The target is a helix-turn-helix domain-containing protein from Bilophila.

Target sequence: MLENDGTNNFFTVKKIPYLKATLGEQLKKARKSIPKLSQEQVAIALGTERSYVSRMERGIILPSINVLILLGEMYGVPASTLLLWTEQALSSHVSPQE

Starting binder sequence: SERRLRRRFARVFEEAVEAAREVFALGDSPELRELKEAAERRLRELREVLENPDASKRTISSVVIKFFAALRRYLRAVQRERRRASQ

Predicted structure:
């Protein structure tokens, strides 16, 4: 049995600061890059309510990978690209800007 | 209620038409014809599924996604043309 000099830390997933807020801003920017694409239309595409989309973009909830892939198809910005942009913004500790 | 749902769908379709109008207005060249036709086909399909009382949520979701994906392809092509023209 491992004595814990930090052993549980080796098996505990590190929490990434600002992840939800940073991804949320990237998703909002991607949605706004298409003229007149509303949160309501995104909600219809996801089979959910507009409030879910609002909370996702505000960084209150973190979308599943399934949701992220569907949004990537809809926005024409692959999930891999959205994640890359999120990682780049996280390294500078700032929210995405236009 | 059925009345509230019909209003929600009417608004969604009206906004989709507005989005298409704005995106198509950004560029209109022969090279964009096939992309425009594809987006227009998806817009017609969107109208049909939103007017169909038997359409499933999954079917509606798929068509909304495909329409905006097609519109995004058009928009990206317009942006490429603008970059080349500004060289």
């Amino acid at each position: 049995m491992l004595e814990n000099d930090g052993t549980n830390n080796f098996f505990t997933v590190k929490k990434i600061p600002y992840l939800k807020a940073t991804l949320g801003e990237q998703l909002k920017k991607a949605r706004k890059s298409i003229p007149k694409l509303s949160q309501e239309q995104v909600a219809i595409a996801l089979g959910t309510e507009r409030s879910y989309v609002s909370r996702m973009e505000r960084g209150i909830i973190l979308p599943s990978i399934n949701v992220l892939i569907l949004l990537g198809e809809m926005y024409g910005v692959p999930a891999s690209t959205l994640l890359l942009w999120t990682e780049q913004a996280l390294s500078s500790h700032v929210s995405p800007q236009e | 209620s059925e009345r509230r749902l019909r209003r929600r769908f009417a608004r969604v379709f009206e906004e989709a038409v507005e989005a298409a109008r704005e995106v198509f207005a950004l560029g209109d060249s022969p090279e964009l014809r096939e992309l425009k036709e594809a987006a227009e086909r998806r817009l017609r399909e969107l109208r049909e599924v939103l007017e169909n009382p038997d359409a499933s949520k999954r079917t509606i979701s798929s068509v909304v996604i495909k329409f905006f994906a097609a519109l995004r392809r058009y928009l990206r092509a317009v942006q490429r043309e603008r970059r080349r023209a500004s060289q």

Every structure and every effect on binding described here is a computer prediction, not a measurement.

## Positions 18 and 72

What happens when the binder takes p.Glu18Ser and p.Arg72Leu together? The candidate is less likely to bind, by the model. Position 18, on helix 1, only grazes target Lys36 either way. On helix 3, leucine still rests against target Ile34, Tyr75 and Gly76, but cannot make arginine's hydrogen bonds to Ser33 and the Tyr75 backbone. That loss is the likelier cause, though the swaps are not separated. The starting sequence remains the working design.

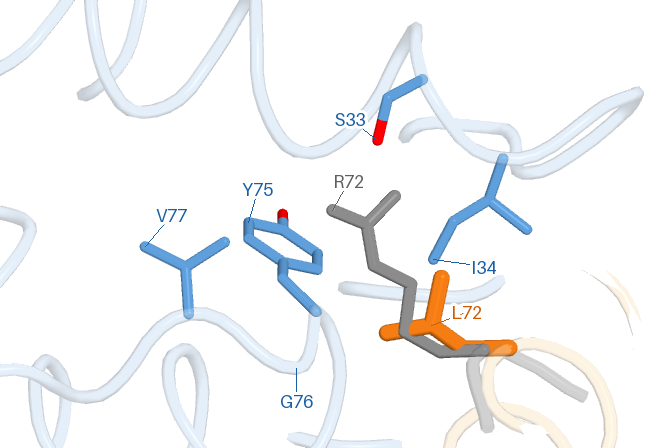
The p.Arg72Leu swap beside target Ser33, Ile34, Tyr75 and Gly76, with the old side chain gray, the new one orange and target residues blue. Each close-up shows one of several predicted models, with close polar atoms joined by dashes; the text goes by what most predictions agree on, which may be fewer bonds.

## Position 69

Does p.Ala69Ser, on helix 3, make a difference? It is predicted to be harmless, with no clear gain. Alanine lightly brushes target Glu73 and Met74, whereas serine hydrogen-bonds to the Glu73 backbone. The new bond may merely repay the cost of taking a hydroxyl out of water. Alanine stays.

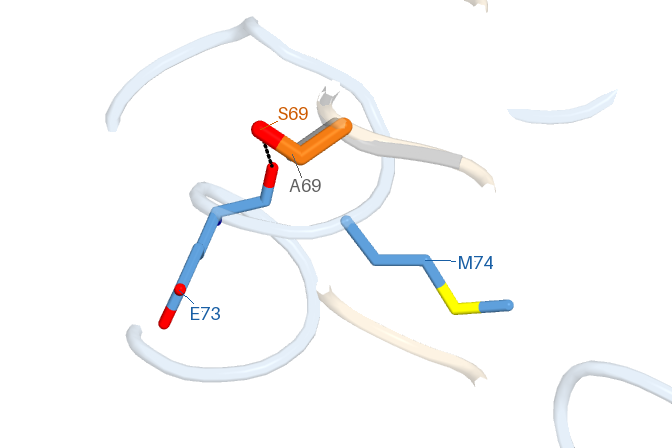
The p.Ala69Ser swap with target Glu73 and Met74.

## Positions 65 and 71

How does helix 3 respond to p.Ile65Val with p.Leu71Tyr? The pair is predicted to impair binding severely, and is dropped. Binder Ile65 lies against target Ala45, Leu70, Glu73 and Met74, while Leu71 has no lasting contact. The candidate cannot be placed reliably, so its contacts are unknown. Valine may underfill that largely hydrophobic patch, or tyrosine may disturb the binder itself.

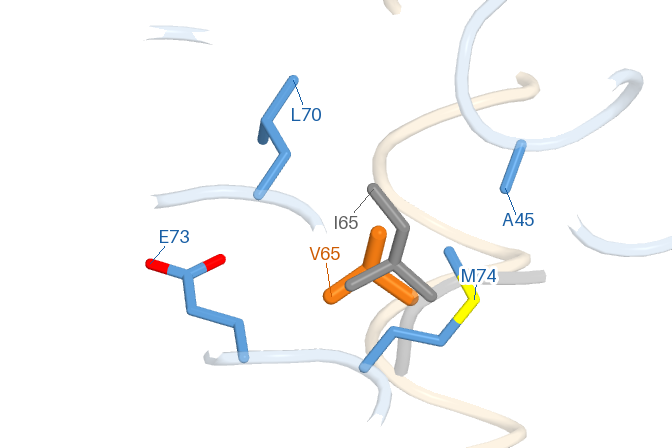
The p.Ile65Val swap with target Ala45, Leu70, Glu73 and Met74.

## Position 40

What does p.Glu40Ala do on the binder's helix 2? The predicted effect is neutral. Neither side chain keeps any contact with the target, which probably explains why the charge can go unnoticed. The working design is unchanged.

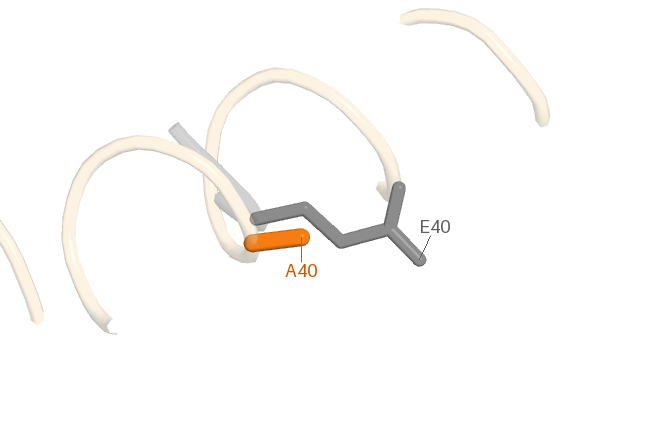
The binder's p.Glu40Ala swap, with no target residue near enough to draw.

## Position 72

What about p.Arg72Tyr on its own? It is computed to be strongly unfavorable. The ring lies against target Ile34, Tyr75 and Gly76, but the hydrogen bonds to Ser33 and the Tyr75 backbone vanish, as does the one from binder Arg76 to the target's Gly76 backbone. Packing alone apparently cannot replace arginine's long reach and multiple donors, so arginine stays.

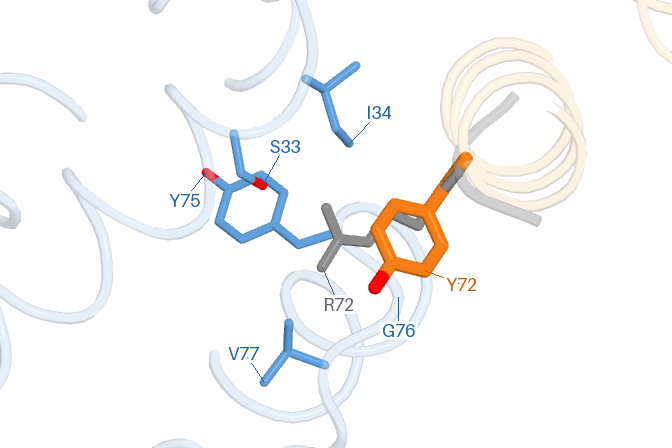
The p.Arg72Tyr swap with target Ser33, Ile34, Tyr75 and Gly76.

## Positions 15 and 75

Where do two glutamines, p.Glu15Gln and p.Leu75Gln, take the binder? They are predicted to improve binding, and this candidate becomes the working design. On helix 1, Gln15 keeps glutamate's hydrogen bond to target Ser38 while shedding the charge. On helix 3, Leu75 only skimmed target Ser33, Ile34 and Pro35, but Gln75 hydrogen-bonds to the Ser33 backbone. An amide plausibly suits that exposed backbone, although either swap could account for the gain.

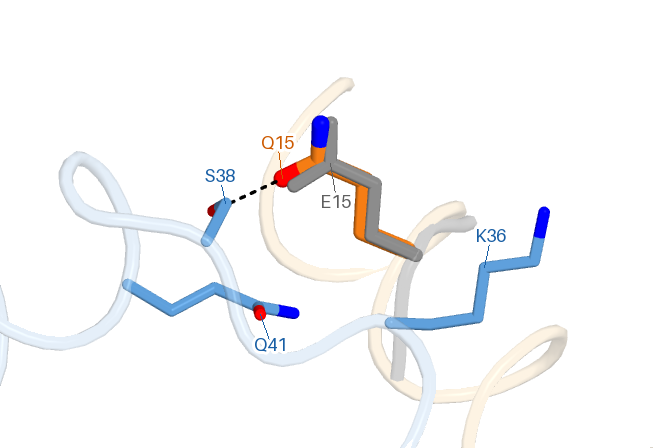
The p.Glu15Gln swap with target Lys36, Ser38 and Gln41.

## Positions 15 and 68

How do p.Gln15Arg and p.Phe68Met fare? The predicted effect is strongly negative, and neither is kept. Arg15 gives up the hydrogen bond to target Ser38. On helix 3, Phe68 spans target Ile34, Leu37, Gln41 and Met74, whereas methionine packs only with Leu37 and Met74. Binder Ile65 also loses its hold on target Ala45 and Leu70. A broad, rigid ring may brace this area better than a flexible chain, but the two swaps' shares are unknown.

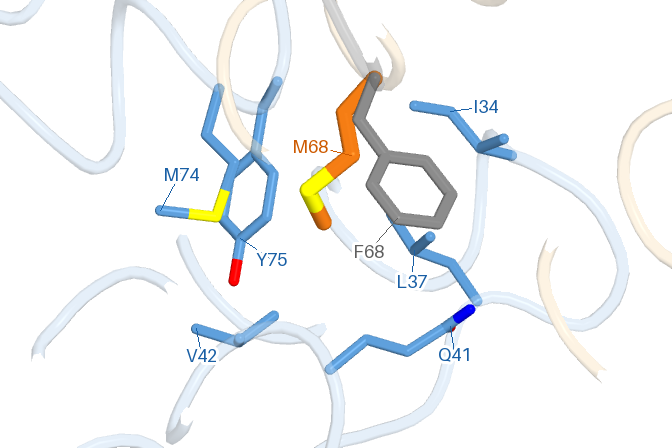
The p.Phe68Met swap with target Ile34, Leu37, Gln41 and Met74.

## Positions 65 and 75

What follows from p.Ile65Gly with p.Gln75Glu? By the model, this candidate is much less likely to bind, so it is set aside. Glycine has no side chain to fill isoleucine's place and scarcely reaches target Met74, which binder Phe68 also loses. Glu75 leans on target Pro35 but drops the Ser33 backbone bond, as might be expected of a carboxylate with no hydrogen to donate. Both losses could contribute.

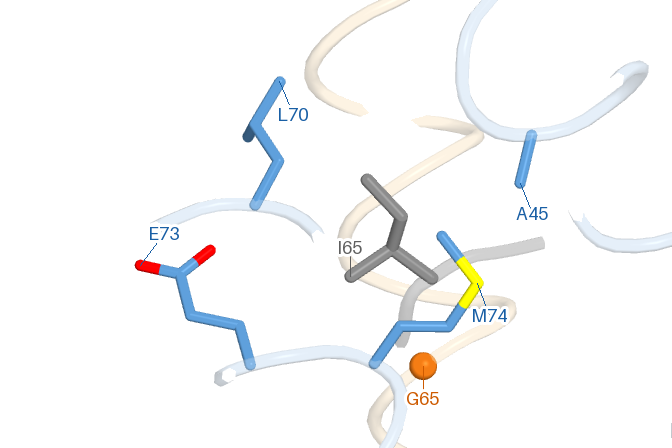
The p.Ile65Gly swap with target Ala45, Leu70, Glu73 and Met74.

## Position 8

What is the effect of p.Arg8Ile on helix 1? It is predicted to be harmless, and the working design stands. Arg8 lies against target Glu40 and Ile44 and forms a salt bridge with Glu40, while isoleucine retains only the packing with Glu40. Binder Arg11 takes over the salt bridge, which may cushion the change.

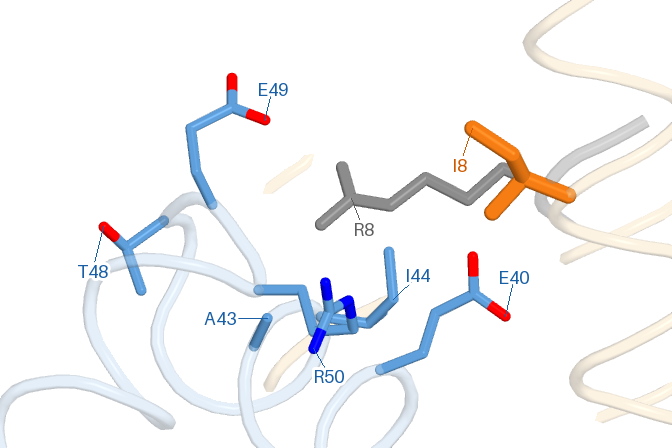
The p.Arg8Ile swap with target Glu40, Ile44 and Thr48.

## Positions 12 and 19

What comes of p.Val12Ala and p.Ala19Ser, both on helix 1? The pair is computed to be favorable and joins the working design. Ala12 surrenders valine's packing with target Gln41 and Ile44 but keeps the backbone hydrogen bond to Gln41. Ser19 turns a faint touch on target Pro35 and Lys36 into a hydrogen bond with the Pro35 backbone. Binder Arg4 also gains a salt bridge to target Glu49, while binder Phe9 loosens from target Ile44. The helix may settle differently, and neither swap can take sole credit.

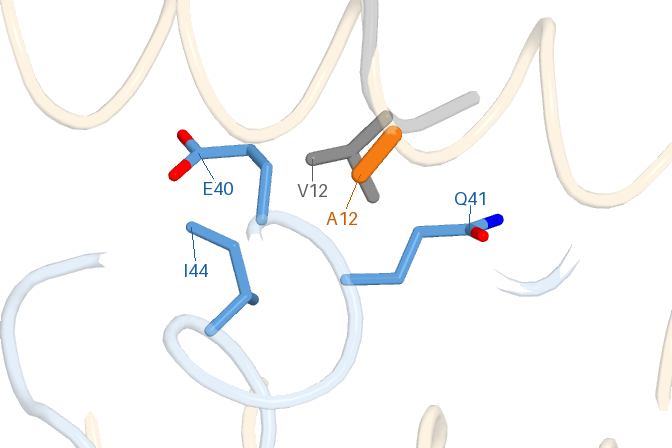
The p.Val12Ala swap with target Glu40, Gln41 and Ile44.

## Positions 8 and 72

How does the binder take p.Arg8Leu with p.Arg72Lys? The combination is predicted to be very harmful and is discarded. Leu8 still packs with target Glu40 and Ile44 but loses the salt bridges to Glu40 and Glu49 and a hydrogen bond to the Thr48 backbone, though binder Arg11 again pairs with Glu40. Lys72 keeps target Ser33 and Ile34 yet lets go of Tyr75. Since isoleucine was tolerated at position 8 earlier, suspicion falls on lysine, whose single amino group may not span both sites.

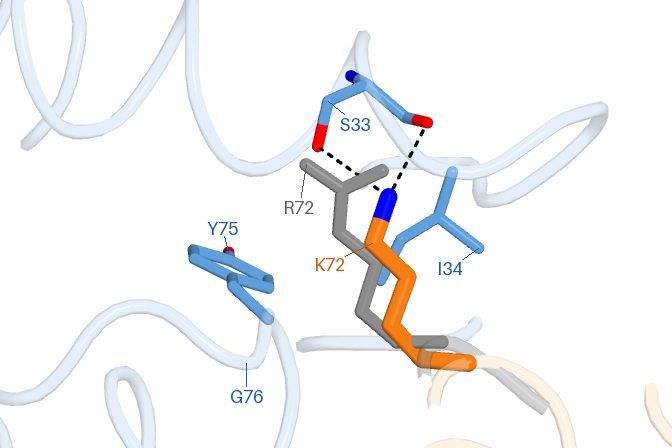
The p.Arg72Lys swap with target Ser33, Ile34, Tyr75 and Gly76.

## Positions 61 and 69

What do p.Ser61Ala and p.Ala69Ser do to helix 3? Their predicted effect is sharply negative, so both are left behind. In the working design, Ser61 hydrogen-bonds to the backbone of target Ile44 and Ala45, and Ala69 rests on target Glu73. No dependable arrangement emerges for the candidate. Serine at 69 was neutral in an earlier background, which points, without proof, to the missing hydroxyl at 61.

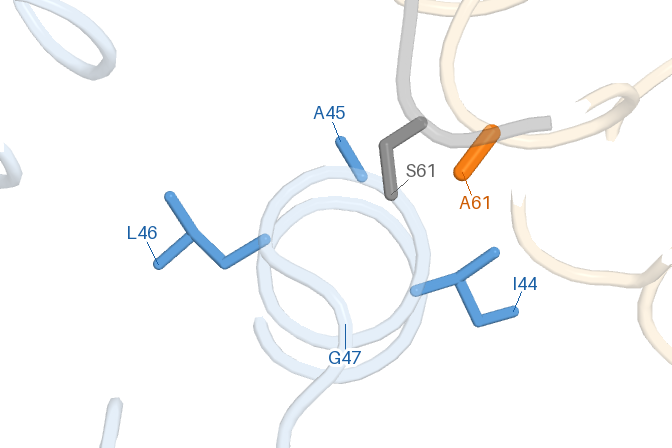
The p.Ser61Ala swap with target Ile44, Ala45, Leu46 and Gly47.

## Position 19

What changes with p.Ser19Gly alone? It is predicted to impair binding. The hydrogen bond to the target's Pro35 backbone disappears, and binder Ser61 loses its bond to target Ile44 and its packing with Ala45. The hydroxyl probably helps seat the binder, though glycine's tendency to loosen helices could also matter. Serine stays.

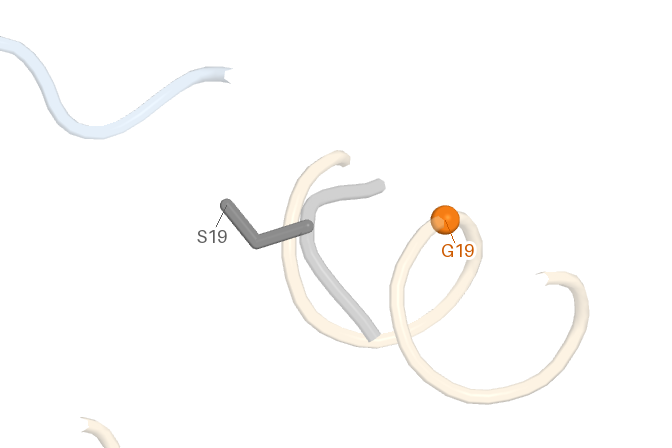
The p.Ser19Gly swap, with the old binder laid onto the new pose and no target residue near enough to draw.

## Positions 8 and 75

What happens if p.Arg8Asn accompanies p.Gln75Glu? The candidate is far less likely to bind, by the model, and is not kept. The short Asn8 barely reaches target Glu40 and Ile44, forfeiting arginine's salt bridges and its Thr48 backbone bond, with no substitute bridge appearing. Glu75 again loses the bond to the target's Ser33 backbone. Both candidates carrying Glu75 do badly, but each has a second swap that could be responsible.

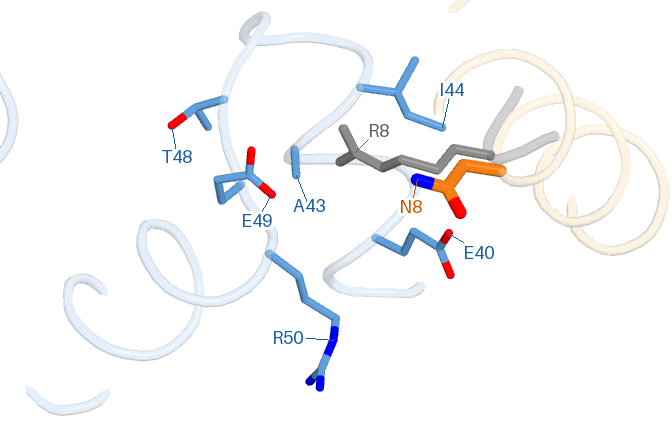
The p.Arg8Asn swap with target Glu40, Ile44, Thr48 and Glu49.

## Positions 5 and 72

How does p.Leu5Met combine with p.Arg72Gln? The pair is computed to be unfavorable, leaving the working design as it is. On helix 1, Met5 reaches target Ile44, where leucine had no steady contact. Gln72 packs with target Ile34 and Tyr75 but makes neither of arginine's hydrogen bonds, and binder Gln75 loses its bond to target Ser33 too. Those polar losses seem to outweigh the added packing.

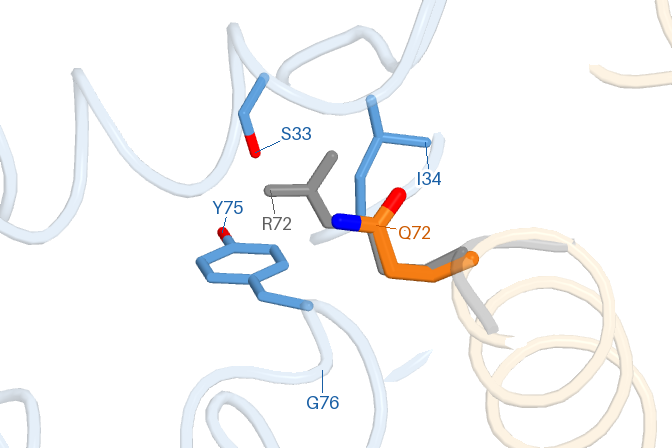
The p.Arg72Gln swap with target Ser33, Ile34, Tyr75 and Gly76.

## Position 9

What does a hydroxyl on the ring, p.Phe9Tyr, do on helix 1? It is predicted to be helpful and enters the working design. Phenylalanine had only a glancing contact with target Ile44, and tyrosine packs against it. Binder Arg4 and Arg8 lose their salt bridges to target Glu49, so covering Ile44 may be worth more. No hydrogen bond appears for the hydroxyl, and the contacts leave its role unexplained.

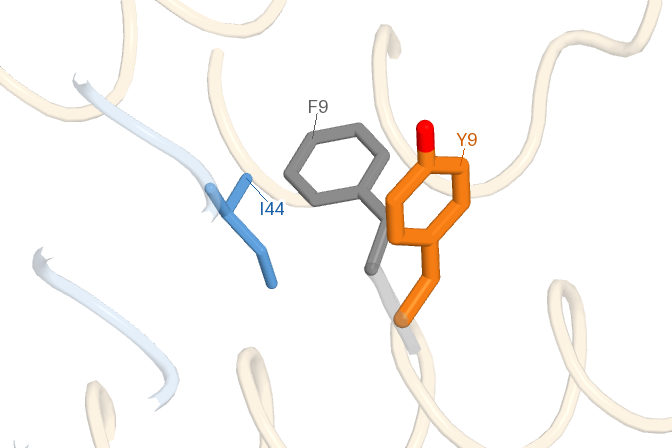
The p.Phe9Tyr swap with target Ile44.

## Position 71

What does p.Leu71Pro do within helix 3? It is computed to be highly unfavorable and is not adopted. Leucine hardly touches target Ile34, yet with proline the binder has no trustworthy placement. Proline lacks the backbone hydrogen a helix needs, so it probably distorts the stretch carrying binder Phe68 and Arg72.

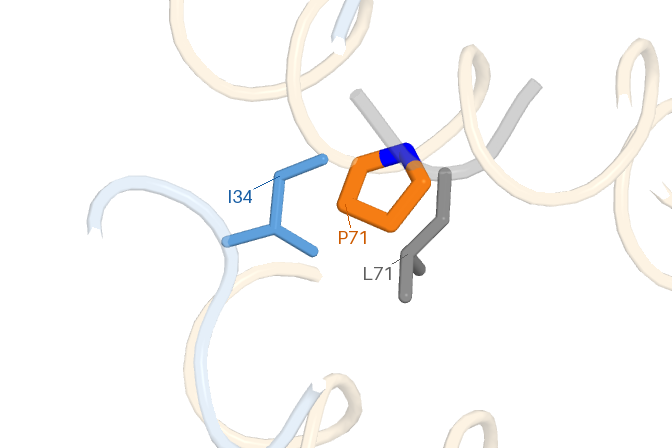
The p.Leu71Pro swap with target Ile34.

## What the target wants

The best design carries p.Phe9Tyr, p.Val12Ala, p.Glu15Gln, p.Ala19Ser and p.Leu75Gln. By the model, it is far more likely to bind than the starting sequence, and its interface is predicted with confidence.

Final binder sequence: SERRLRRRYARAFEQAVESAREVFALGDSPELRELKEAAERRLRELREVLENPDASKRTISSVVIKFFAALRRYQRAVQRERRRASQ

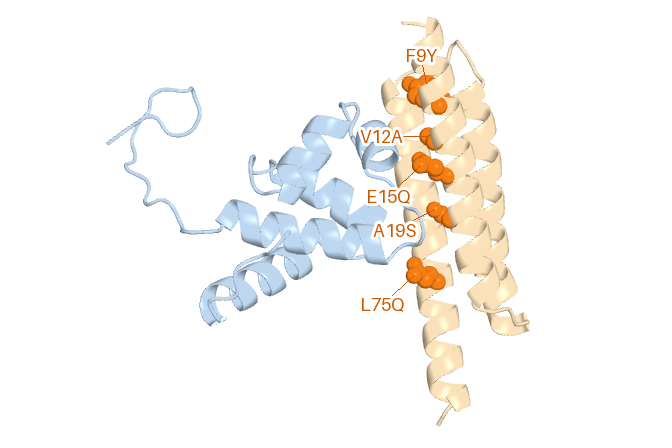
The whole final complex, with the target pale blue, the binder pale orange and side chains that differ from the start as orange spheres.

On the binder's helix 3, the predictions favor a hydrophobic center: Val64 and Ile65 by target Ala45, with Ile65 and the ring of Phe68 meeting around target Met74. Hydrogen-bond donors flank it, with Ser61 on one side and Arg72, Gln75 and Arg76 on the other, all reaching the target's backbone. The case for Arg72 is especially consistent, since every candidate replacing it loses the bond to target Tyr75 and fares worse.

On helix 1, they favor tyrosine at 9 against target Ile44, alanine at 12 together with serine at 19, and glutamine at 15 toward target Ser38. Binder Glu22 pairs with target Lys36, and Val23 covers target Pro35, though neither was varied. Arg8 pairs with target Glu40 but can give way to isoleucine.

The predictions argue against replacing Arg72, glycine at 19 and proline at 71. Less certainly, because these swaps came in pairs, they also discourage shrinking Ile65, removing the ring at 68 or the hydroxyl at 61, and placing an acid at 75.